# Side-chain swaps in a minibinder against a CopG-domain ribbon-helix-helix protein

The binder covered an N-terminal β-strand and the adjoining helical surface of its target, a ribbon-helix-helix CopG domain-containing protein from Bacillales.

Target sequence: MGKKIQIEFSPNAMKELERLKEQTDATSYAQVLRTALRIYGWCIDHQQMNRKIYAKDADDRVIYELLLP

Starting binder, 76 residues: NKKVTVNLGGVRIDYEKDEKTGSAILTIEIDDDVTPEEAEKAIEQFAKELKEIDEDAGPIIAIVVFVISLLLALNN

The predicted pose of the binder on its target:
Amino acid sequence: MGKKIQIEFSPNAMKELERLKEQTDATSYAQVLRTALRIYGWCIDHQQMNRKIYAKDADDRVIYELLLP
Amino acid sequence: NKKVTVNLGGVRIDYEKDEKTGSAILTIEIDDDVTPEEAEKAIEQFAKELKEIDEDAGPIIAIVVFVISLLLALNN
């Protein structure tokens, strides 16, 4: 009769969250989590539209394609 | 192991960290009719208890706040 979430954390996962907060100058861990969720949702939306997501270098050359599971 | 359990106002927060591995499990459950005020009280109690036993409490508290905020949004 309610909603339940269970999350298991490795030590590496907590270190990664800390790294992201520091490297993005985020104001809080909550901001990092909200931003990550937004970015993942953006990726999923484009994938559902049969689009591919690429990283390009400064010379506009495709370096990587993001492959979502 | 480090463990905190809060059951307050229809909010249940259970945290357990395995001191040997450093891995932890966080379980959060809220009833369908929980108000933001009730959730805030449960979070405050959890934060108070966790800070007494774990020097790395900040990130865990933030995750609890984030998750509970998401669960409240799903209720309305």

The binder's third strand paired with the target strand through backbone hydrogen bonds to target Lys3, Ile5, Ile7 and Phe9. Its second helix lay across that strand and reached target Met14, Leu17, Tyr29, Leu33 and Arg34.

Changes in binding were judged by how a structure prediction model scored the interface, so structures and outcomes alike were computed, not measured. Each variant was made from, and compared with, the best design so far, called the template. Residues belong to the binder unless marked as the target's.

## Leu71→Ala

Leu71→Ala left predicted binding about the same, and the template was retained. In the second helix, leucine had rested against target Ile5, whereas alanine only grazed target Lys3. The large hydrophobic side chain therefore appeared dispensable in this background.

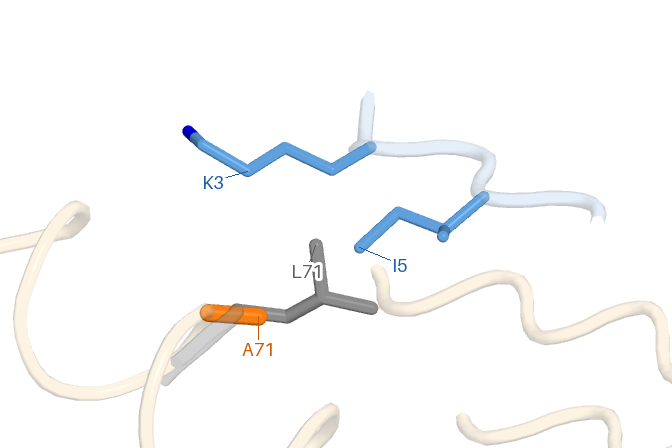
Leu71→Ala, with the old side chain in gray, the new one in orange and target Lys3 and Ile5 in blue. Throughout, dashed lines are the polar contacts of just the one model drawn; the text follows the consensus of the predictions, so the two can differ.

## Asp31→Ile

Asp31→Ile was neutral by the score and was not adopted. This loop residue brushed target Met1 and Gly2 as aspartate, and only Gly2 as isoleucine. With so little surface to bury, trading a charge for a hydrophobic group probably offered little.

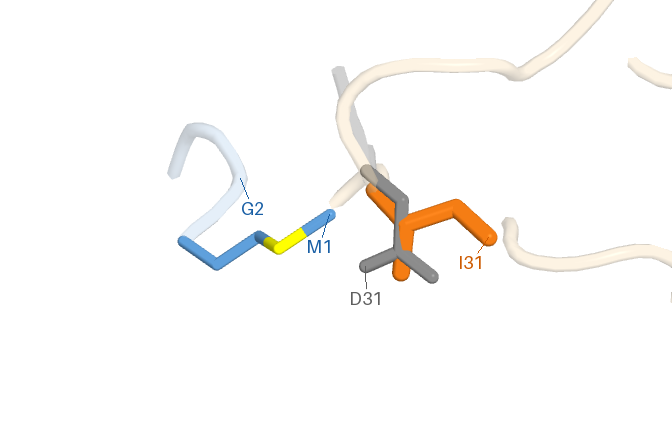
Asp31→Ile beside target Met1 and Gly2.

## Gly22→Leu/Leu26→Asp/Asp32→Phe/Phe66→Tyr

Gly22→Leu/Leu26→Asp/Asp32→Phe/Phe66→Tyr was predicted to weaken binding and was discarded. The variant could not be placed reliably on the target, leaving its contacts unknown. In the template, Leu26 had touched target Phe9, Asp32 had formed a salt bridge with target Lys3, and Phe66 had covered target Leu33 and Arg34. A charge at the hydrophobic position 26 was a plausible liability, although it was not tested alone.

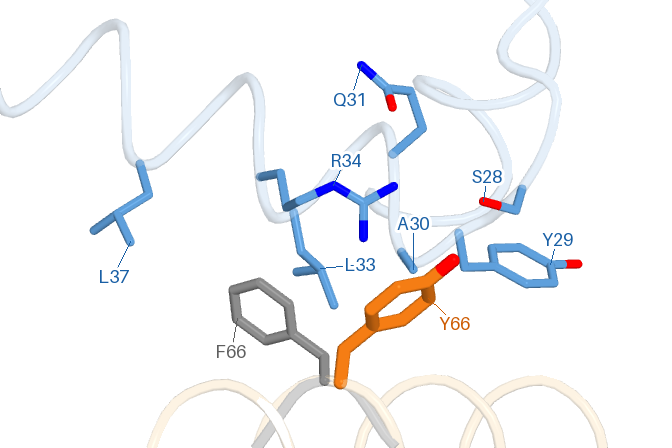
Phe66→Tyr laid onto the earlier design's pose, near target Tyr29, Ala30, Leu33, Arg34 and Leu37.

## Pro59→Met

Pro59→Met was expected to enhance affinity, and this variant became the template. Near the start of the second helix, proline had contacted target Met14 and Tyr29. Methionine kept both and extended to target Leu17 and Glu18, although Ile60 and Ile63 lost touch with target Met14. Its long, flexible, nonpolar side chain probably filled the space between the target helices more fully.

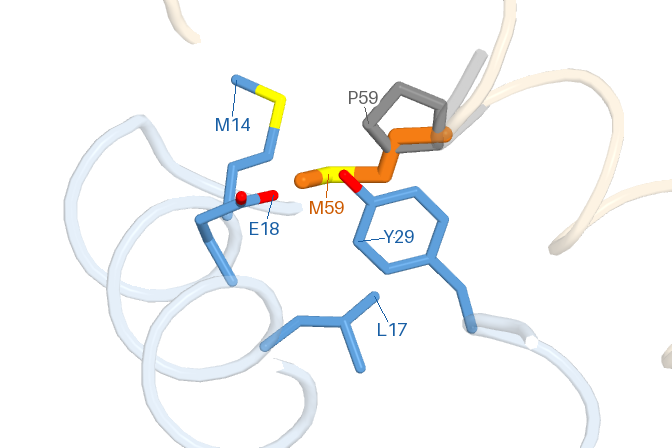
Pro59→Met among target Met14, Leu17, Glu18 and Tyr29.

## Leu26→Ala/Glu29→Ser/Asp32→Gly/Phe66→Leu

Leu26→Ala/Glu29→Ser/Asp32→Gly/Phe66→Leu was inferior by the score and was set aside. Ala26 preserved the strand pairing and the contact with target Phe9, but Ser29 scarcely reached target Lys4. Gly32 gave up the salt bridge to target Lys3, and Leu66 held target Leu33 without Arg34. Shortening four side chains at once may have thinned the interface too much.

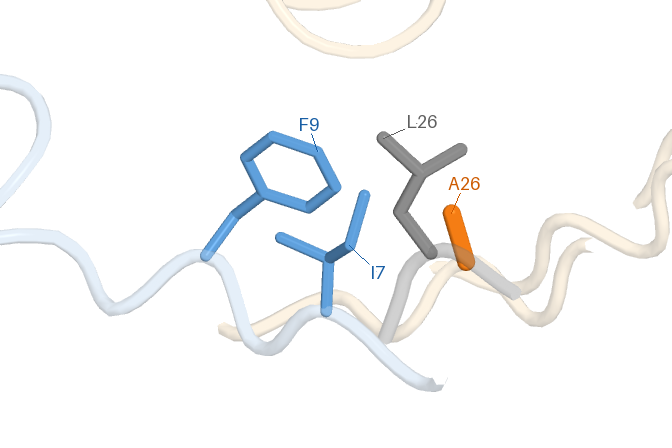
Leu26→Ala opposite target Ile7 and Phe9.

## Gly58→Glu/Val64→Ala

Predicted binding strengthened with Gly58→Glu/Val64→Ala, and both helix swaps were carried forward. Glu58 lay against target Tyr29, which glycine had hardly reached, while position 64 had no stable target contact before or after. Further along the helix, Ile63, Val67 and Leu70 gained contacts with target Phe9, Ile7 and Ile5, respectively. Both new residues favor helices, so a better-seated helix may have contributed alongside the tyrosine contact.

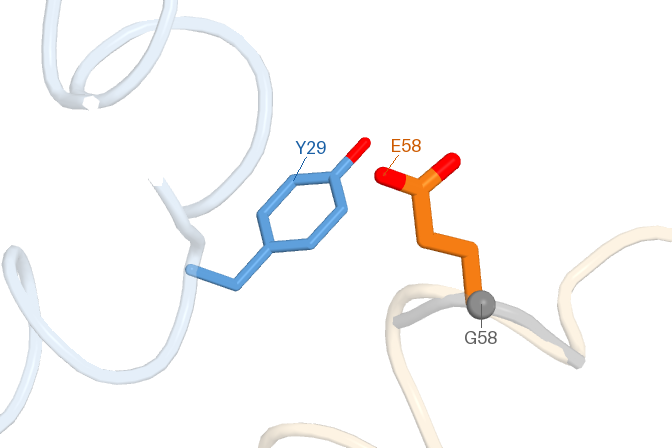
Gly58→Glu next to target Tyr29.

## Ala24→Leu/Leu26→Val/Ala62→Ser/Leu71→Tyr

Ala24→Leu/Leu26→Val/Ala62→Ser/Leu71→Tyr was expected to reduce affinity and was dropped. Leu24 added target Met14 and Ser62 added target Ala30. However, Val26 and Ile60 lost target Phe9, Tyr71 lost target Lys4 and Ile5, and the Asp32 salt bridge disappeared. Poorer coverage of the target strand may have outweighed the additions.

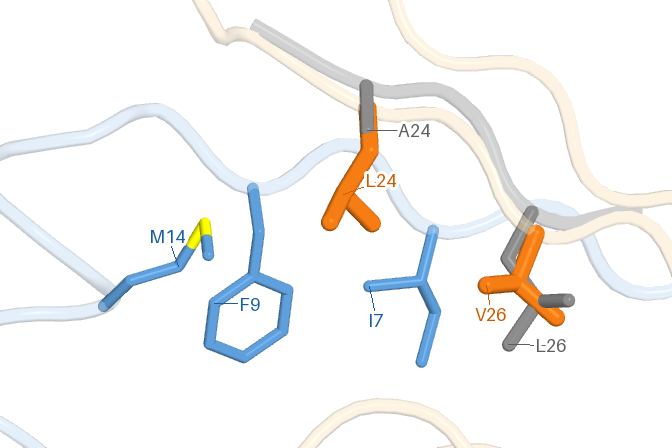
Ala24→Leu/Leu26→Val with target Ile7, Phe9 and Met14.

## Ser69→Glu

Ser69→Glu made no appreciable difference to predicted affinity, so the template stood. Serine had made no lasting contact from this helix position, whereas glutamate formed a salt bridge with target Arg34. Exposed ion pairs often barely repay the cost of displacing water and fixing flexible side chains, which could explain the result.

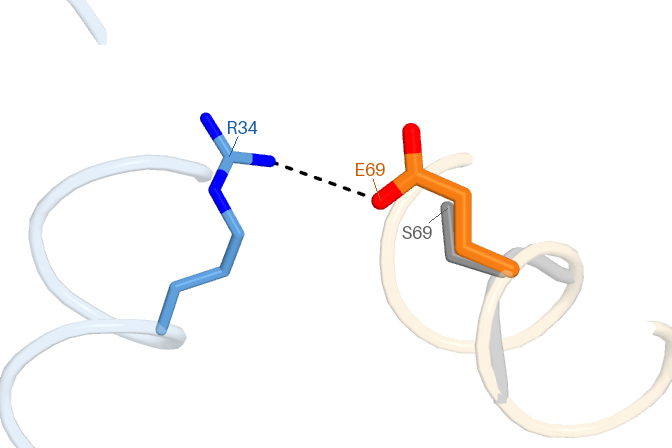
Ser69→Glu and target Arg34.

## Ile30→Leu/Met59→Pro/Ile63→Ala/Phe66→Pro

Ile30→Leu/Met59→Pro/Ile63→Ala/Phe66→Pro was far inferior by the score and was rejected. No dependable bound arrangement emerged. Met59, Ile63 and Phe66 had together covered much of the target's hydrophobic surface, including Phe9, Met14, Leu17 and Leu33. Removing those side chains while putting a backbone-distorting proline in mid-helix probably undermined the whole binding face.

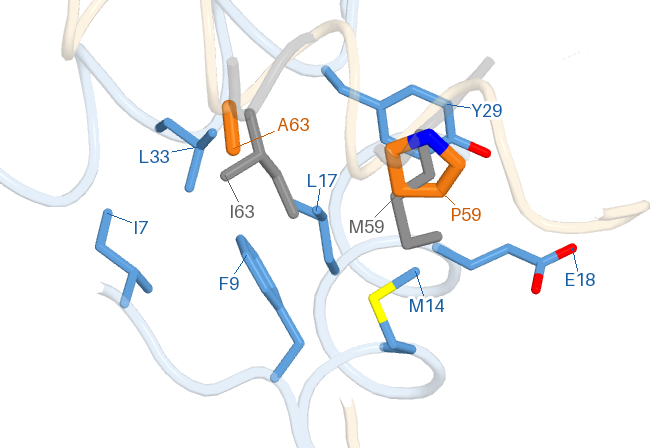
Met59→Pro/Ile63→Ala with target Phe9, Met14, Leu17, Tyr29 and their neighbors.

## Ile25→Arg/Glu58→Phe/Ile60→Met/Leu71→Tyr

Modelled binding weakened with Ile25→Arg/Glu58→Phe/Ile60→Met/Leu71→Tyr, and none of the swaps was kept. On the strand, Arg25 retained isoleucine's contacts with target Gln6 and Glu8 and added a salt bridge to the latter. Met60 reached target Met14, but Phe58 only skimmed target Tyr29, and Tyr71 again lost target Lys4 and Ile5. The added charge pairing apparently could not offset the other changes.

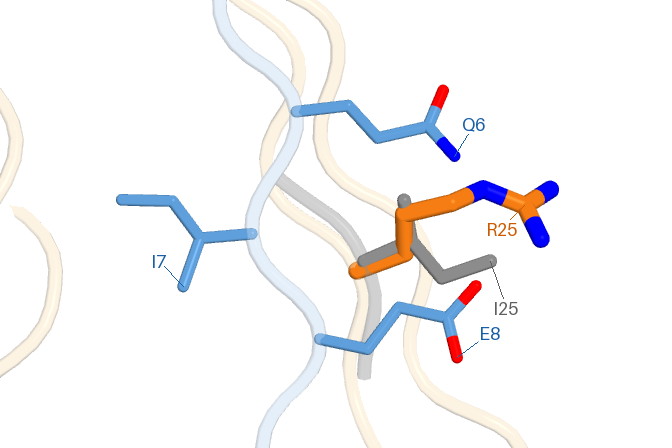
Ile25→Arg across from target Gln6, Ile7 and Glu8.

## Ser23→Asn/Ile28→Val/Val67→Thr

Ser23→Asn/Ile28→Val/Val67→Thr was superior by the score and became the template. Asn23 stayed at the fringe of the interface, Val28 kept the backbone hydrogen bond to target Ile5, and Thr67, similar in shape to valine, still met target Ile5 and Ile7. These unchanged contacts did not explain the gain.

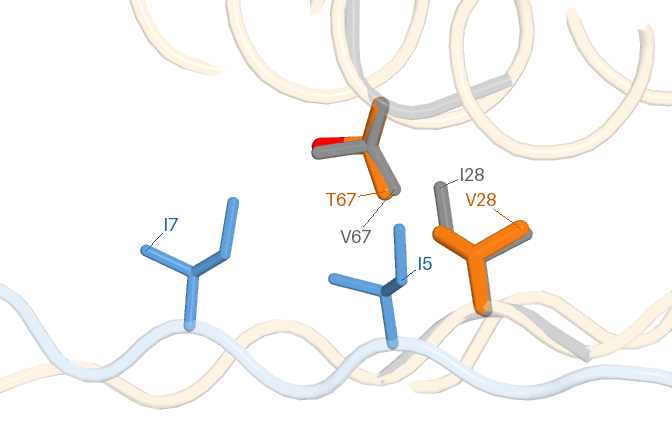
Ile28→Val/Val67→Thr near target Ile5 and Ile7.

## Thr27→Ser/Val28→Tyr/Asp31→Ser

Thr27→Ser/Val28→Tyr/Asp31→Ser was predicted to weaken binding greatly, leaving the template in place. Ser27 lost threonine's hydrogen bond to target Gln6 and its packing against target Lys4, while position 31 remained peripheral. Tyr28 pressed against target Ile5, but Leu70 lost that residue and Leu71 lost target Lys3 and Lys4. The bulky ring may have crowded the binder helix away from the target strand.

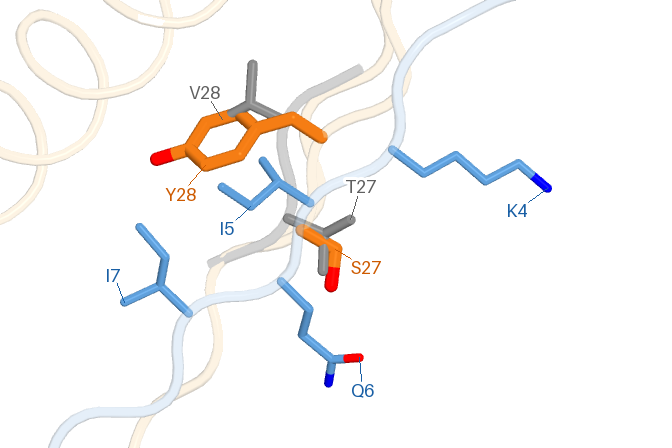
Thr27→Ser/Val28→Tyr along target Lys4, Ile5, Gln6 and Ile7.

## Leu26→Met/Ile60→Phe/Ile63→Leu

Expected affinity fell with Leu26→Met/Ile60→Phe/Ile63→Leu, and the variant was not retained. Met26 maintained the strand pairing, Phe60 added target Met14, and Leu63 exchanged target Leu17 for Ile7. Nearby, Ala24 lost target Phe9 and Met59 lost target Glu18. All three swaps were hydrophobic, suggesting that side-chain shape also mattered around target Phe9.

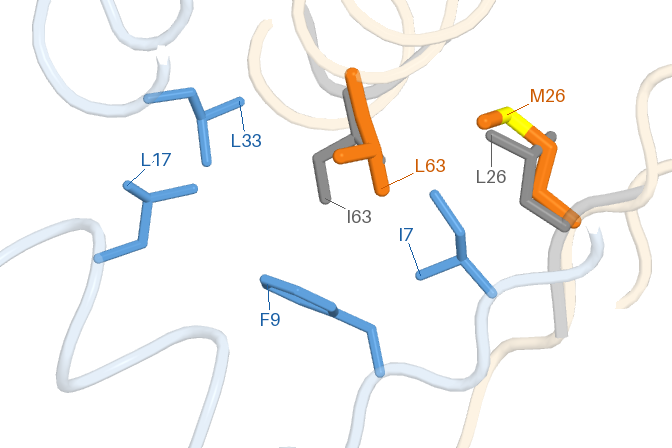
Leu26→Met/Ile63→Leu among target Ile7, Phe9, Leu17 and Leu33.

## Val28→Leu/Glu58→Val/Ala62→Phe

Val28→Leu/Glu58→Val/Ala62→Phe was expected to reduce affinity sharply and was discarded. Val58 made only glancing contact with target Tyr29, and Phe62 touched target Ser28 and Tyr29 where alanine had met Tyr29 and Ala30. Leu28 kept its backbone bond, but Leu70 again lost target Ile5. Positions 28 and 62 may have had little room for larger residues, though their effects could not be separated from the loss of Glu58.

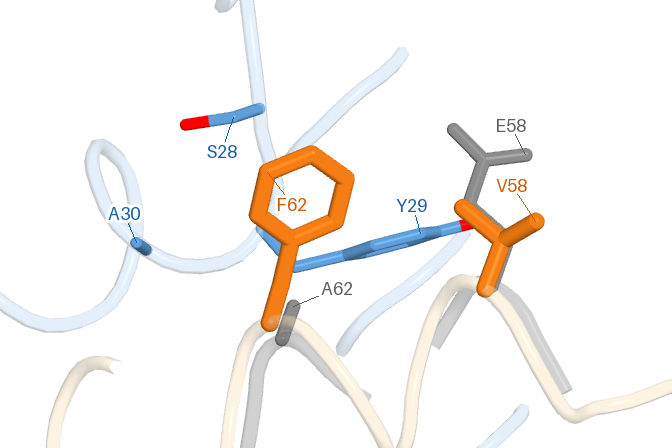
Glu58→Val/Ala62→Phe beside target Ser28, Tyr29 and Ala30.

## Ile60→Gln/Leu70→Phe

By the score, Ile60→Gln/Leu70→Phe was inferior, and the template was unchanged. Gln60 still contacted target Phe9, and Phe70 kept target Ile5 while adding Leu37, although Leu71 lost target Lys4. A polar amide against the aromatic ring, or excess bulk at position 70, could have accounted for the decline.

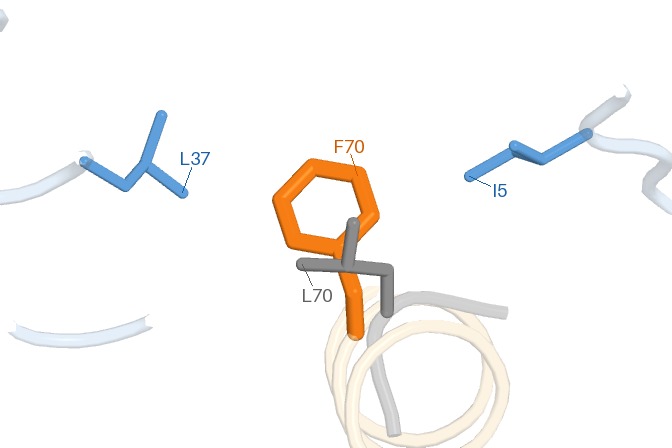
Leu70→Phe with target Ile5 and Leu37.

## Ile30→Met/Leu70→Ile

Ile30→Met/Leu70→Ile scored about level with the template and was not adopted. Met30 retained the backbone hydrogen bond to target Lys3, and Ile70 stayed on target Ile5, while Thr67 lost target Ile7. Both swaps preserved nonpolar character and their own contacts, consistent with the neutral result.

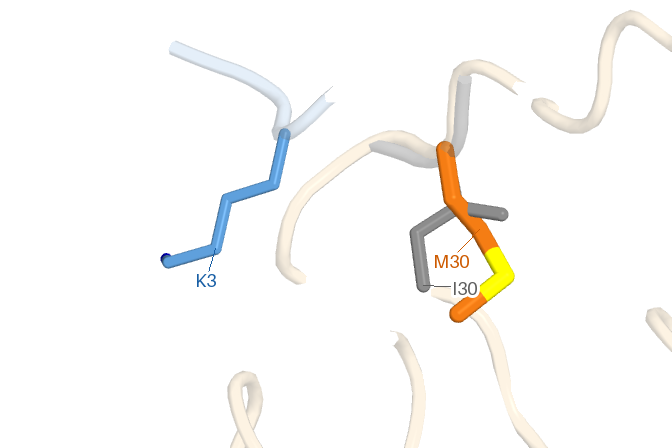
Ile30→Met opposite target Lys3.

## Val28→Ile/Asp31→Pro/Glu58→Gly/Phe66→Glu

Val28→Ile/Asp31→Pro/Glu58→Gly/Phe66→Glu was predicted to weaken binding and was dropped. Glu66 formed a salt bridge with target Arg34 but no longer covered target Leu33, and Gly58 largely released target Tyr29. Contacts at positions 28 and 31 were unchanged, although Arg12 came close to the like-charged target Lys4. The ion pair was probably a poor exchange for the lost packing.

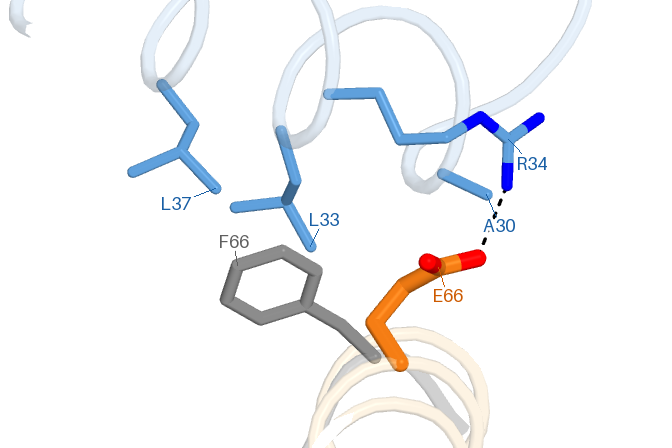
Phe66→Glu near target Ala30, Leu33, Arg34 and Leu37.

## Lys17→Arg/Ile30→Met/Phe66→Val/Ser69→Glu

Lys17→Arg/Ile30→Met/Phe66→Val/Ser69→Glu was expected to enhance affinity and was carried forward. From the second strand, Arg17 settled against target Met14, which lysine had only brushed, and Met30 preserved the strand pairing. Val66 kept target Leu33 and traded Arg34 for Ala30, Glu69 formed a salt bridge with target Arg34, and Leu70 shifted from target Ile5 to Leu37.

Met30 and Glu69 had each appeared in a neutral variant, so the gain probably involved Arg17, Val66 or the combination. One possibility was that valine covered the nonpolar patch while glutamate took over the target arginine.

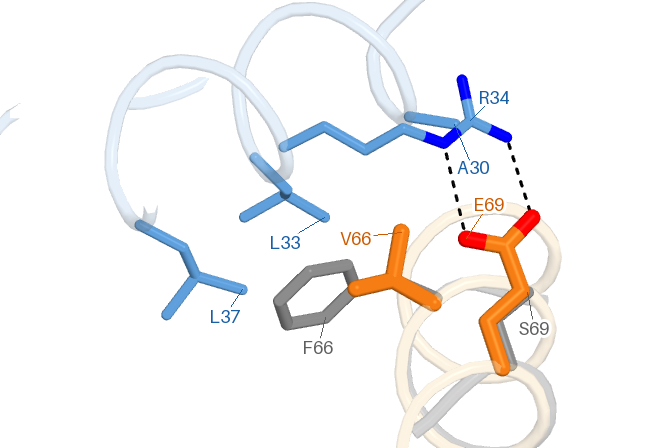
Phe66→Val/Ser69→Glu facing target Ala30, Leu33, Arg34 and Leu37.

## The resulting design and the target's preferences

This last variant was the best overall and was far superior to the starting binder by the score. It carried Lys17→Arg/Ser23→Asn/Ile28→Val/Ile30→Met in the strands and Gly58→Glu/Pro59→Met/Val64→Ala/Phe66→Val/Val67→Thr/Ser69→Glu in the second helix.

Final sequence: NKKVTVNLGGVRIDYERDEKTGNAILTVEMDDDVTPEEAEKAIEQFAKELKEIDEDAEMIIAIAVVTIELLLALNN

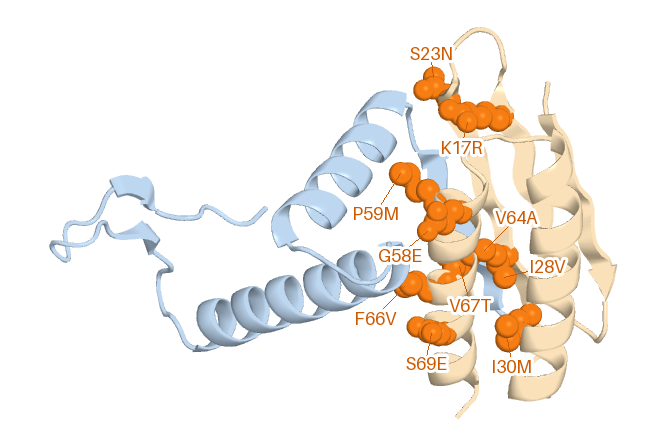
The final complex, with the target in pale blue, the binder in pale orange and side chains that differ from the start as orange spheres.

The predictions favored a binder that paired with the target strand through the backbones of positions 24, 26, 28 and 30. The preferred strand had alanine at 24, leucine at 26 and a compact valine at 28, with Thr27 hydrogen-bonded to target Gln6. Position 30 accepted isoleucine or methionine.

On the helix, the clearest preference was for methionine at 59, spanning target Met14, Leu17, Glu18 and Tyr29; this was the only gain traced to a single swap. Combined swaps supported Glu58 and a small Ala62 against target Tyr29, isoleucines at 60 and 63 against target Phe9, and threonine at 67 over target Ile5 and Ile7. They also favored valine at 66 on target Leu33, together with Glu69 beside target Arg34 and Arg17 on target Met14.

The predictions disfavored variants with bulky residues at 28 or 62, polar or charged replacements at 26, 60 or 66, tyrosine at 71, or proline in mid-helix, although each was tested only alongside other swaps. Added salt bridges were not sufficient to raise predicted affinity, which appeared to depend more on closely fitted packing beside an intact strand pair.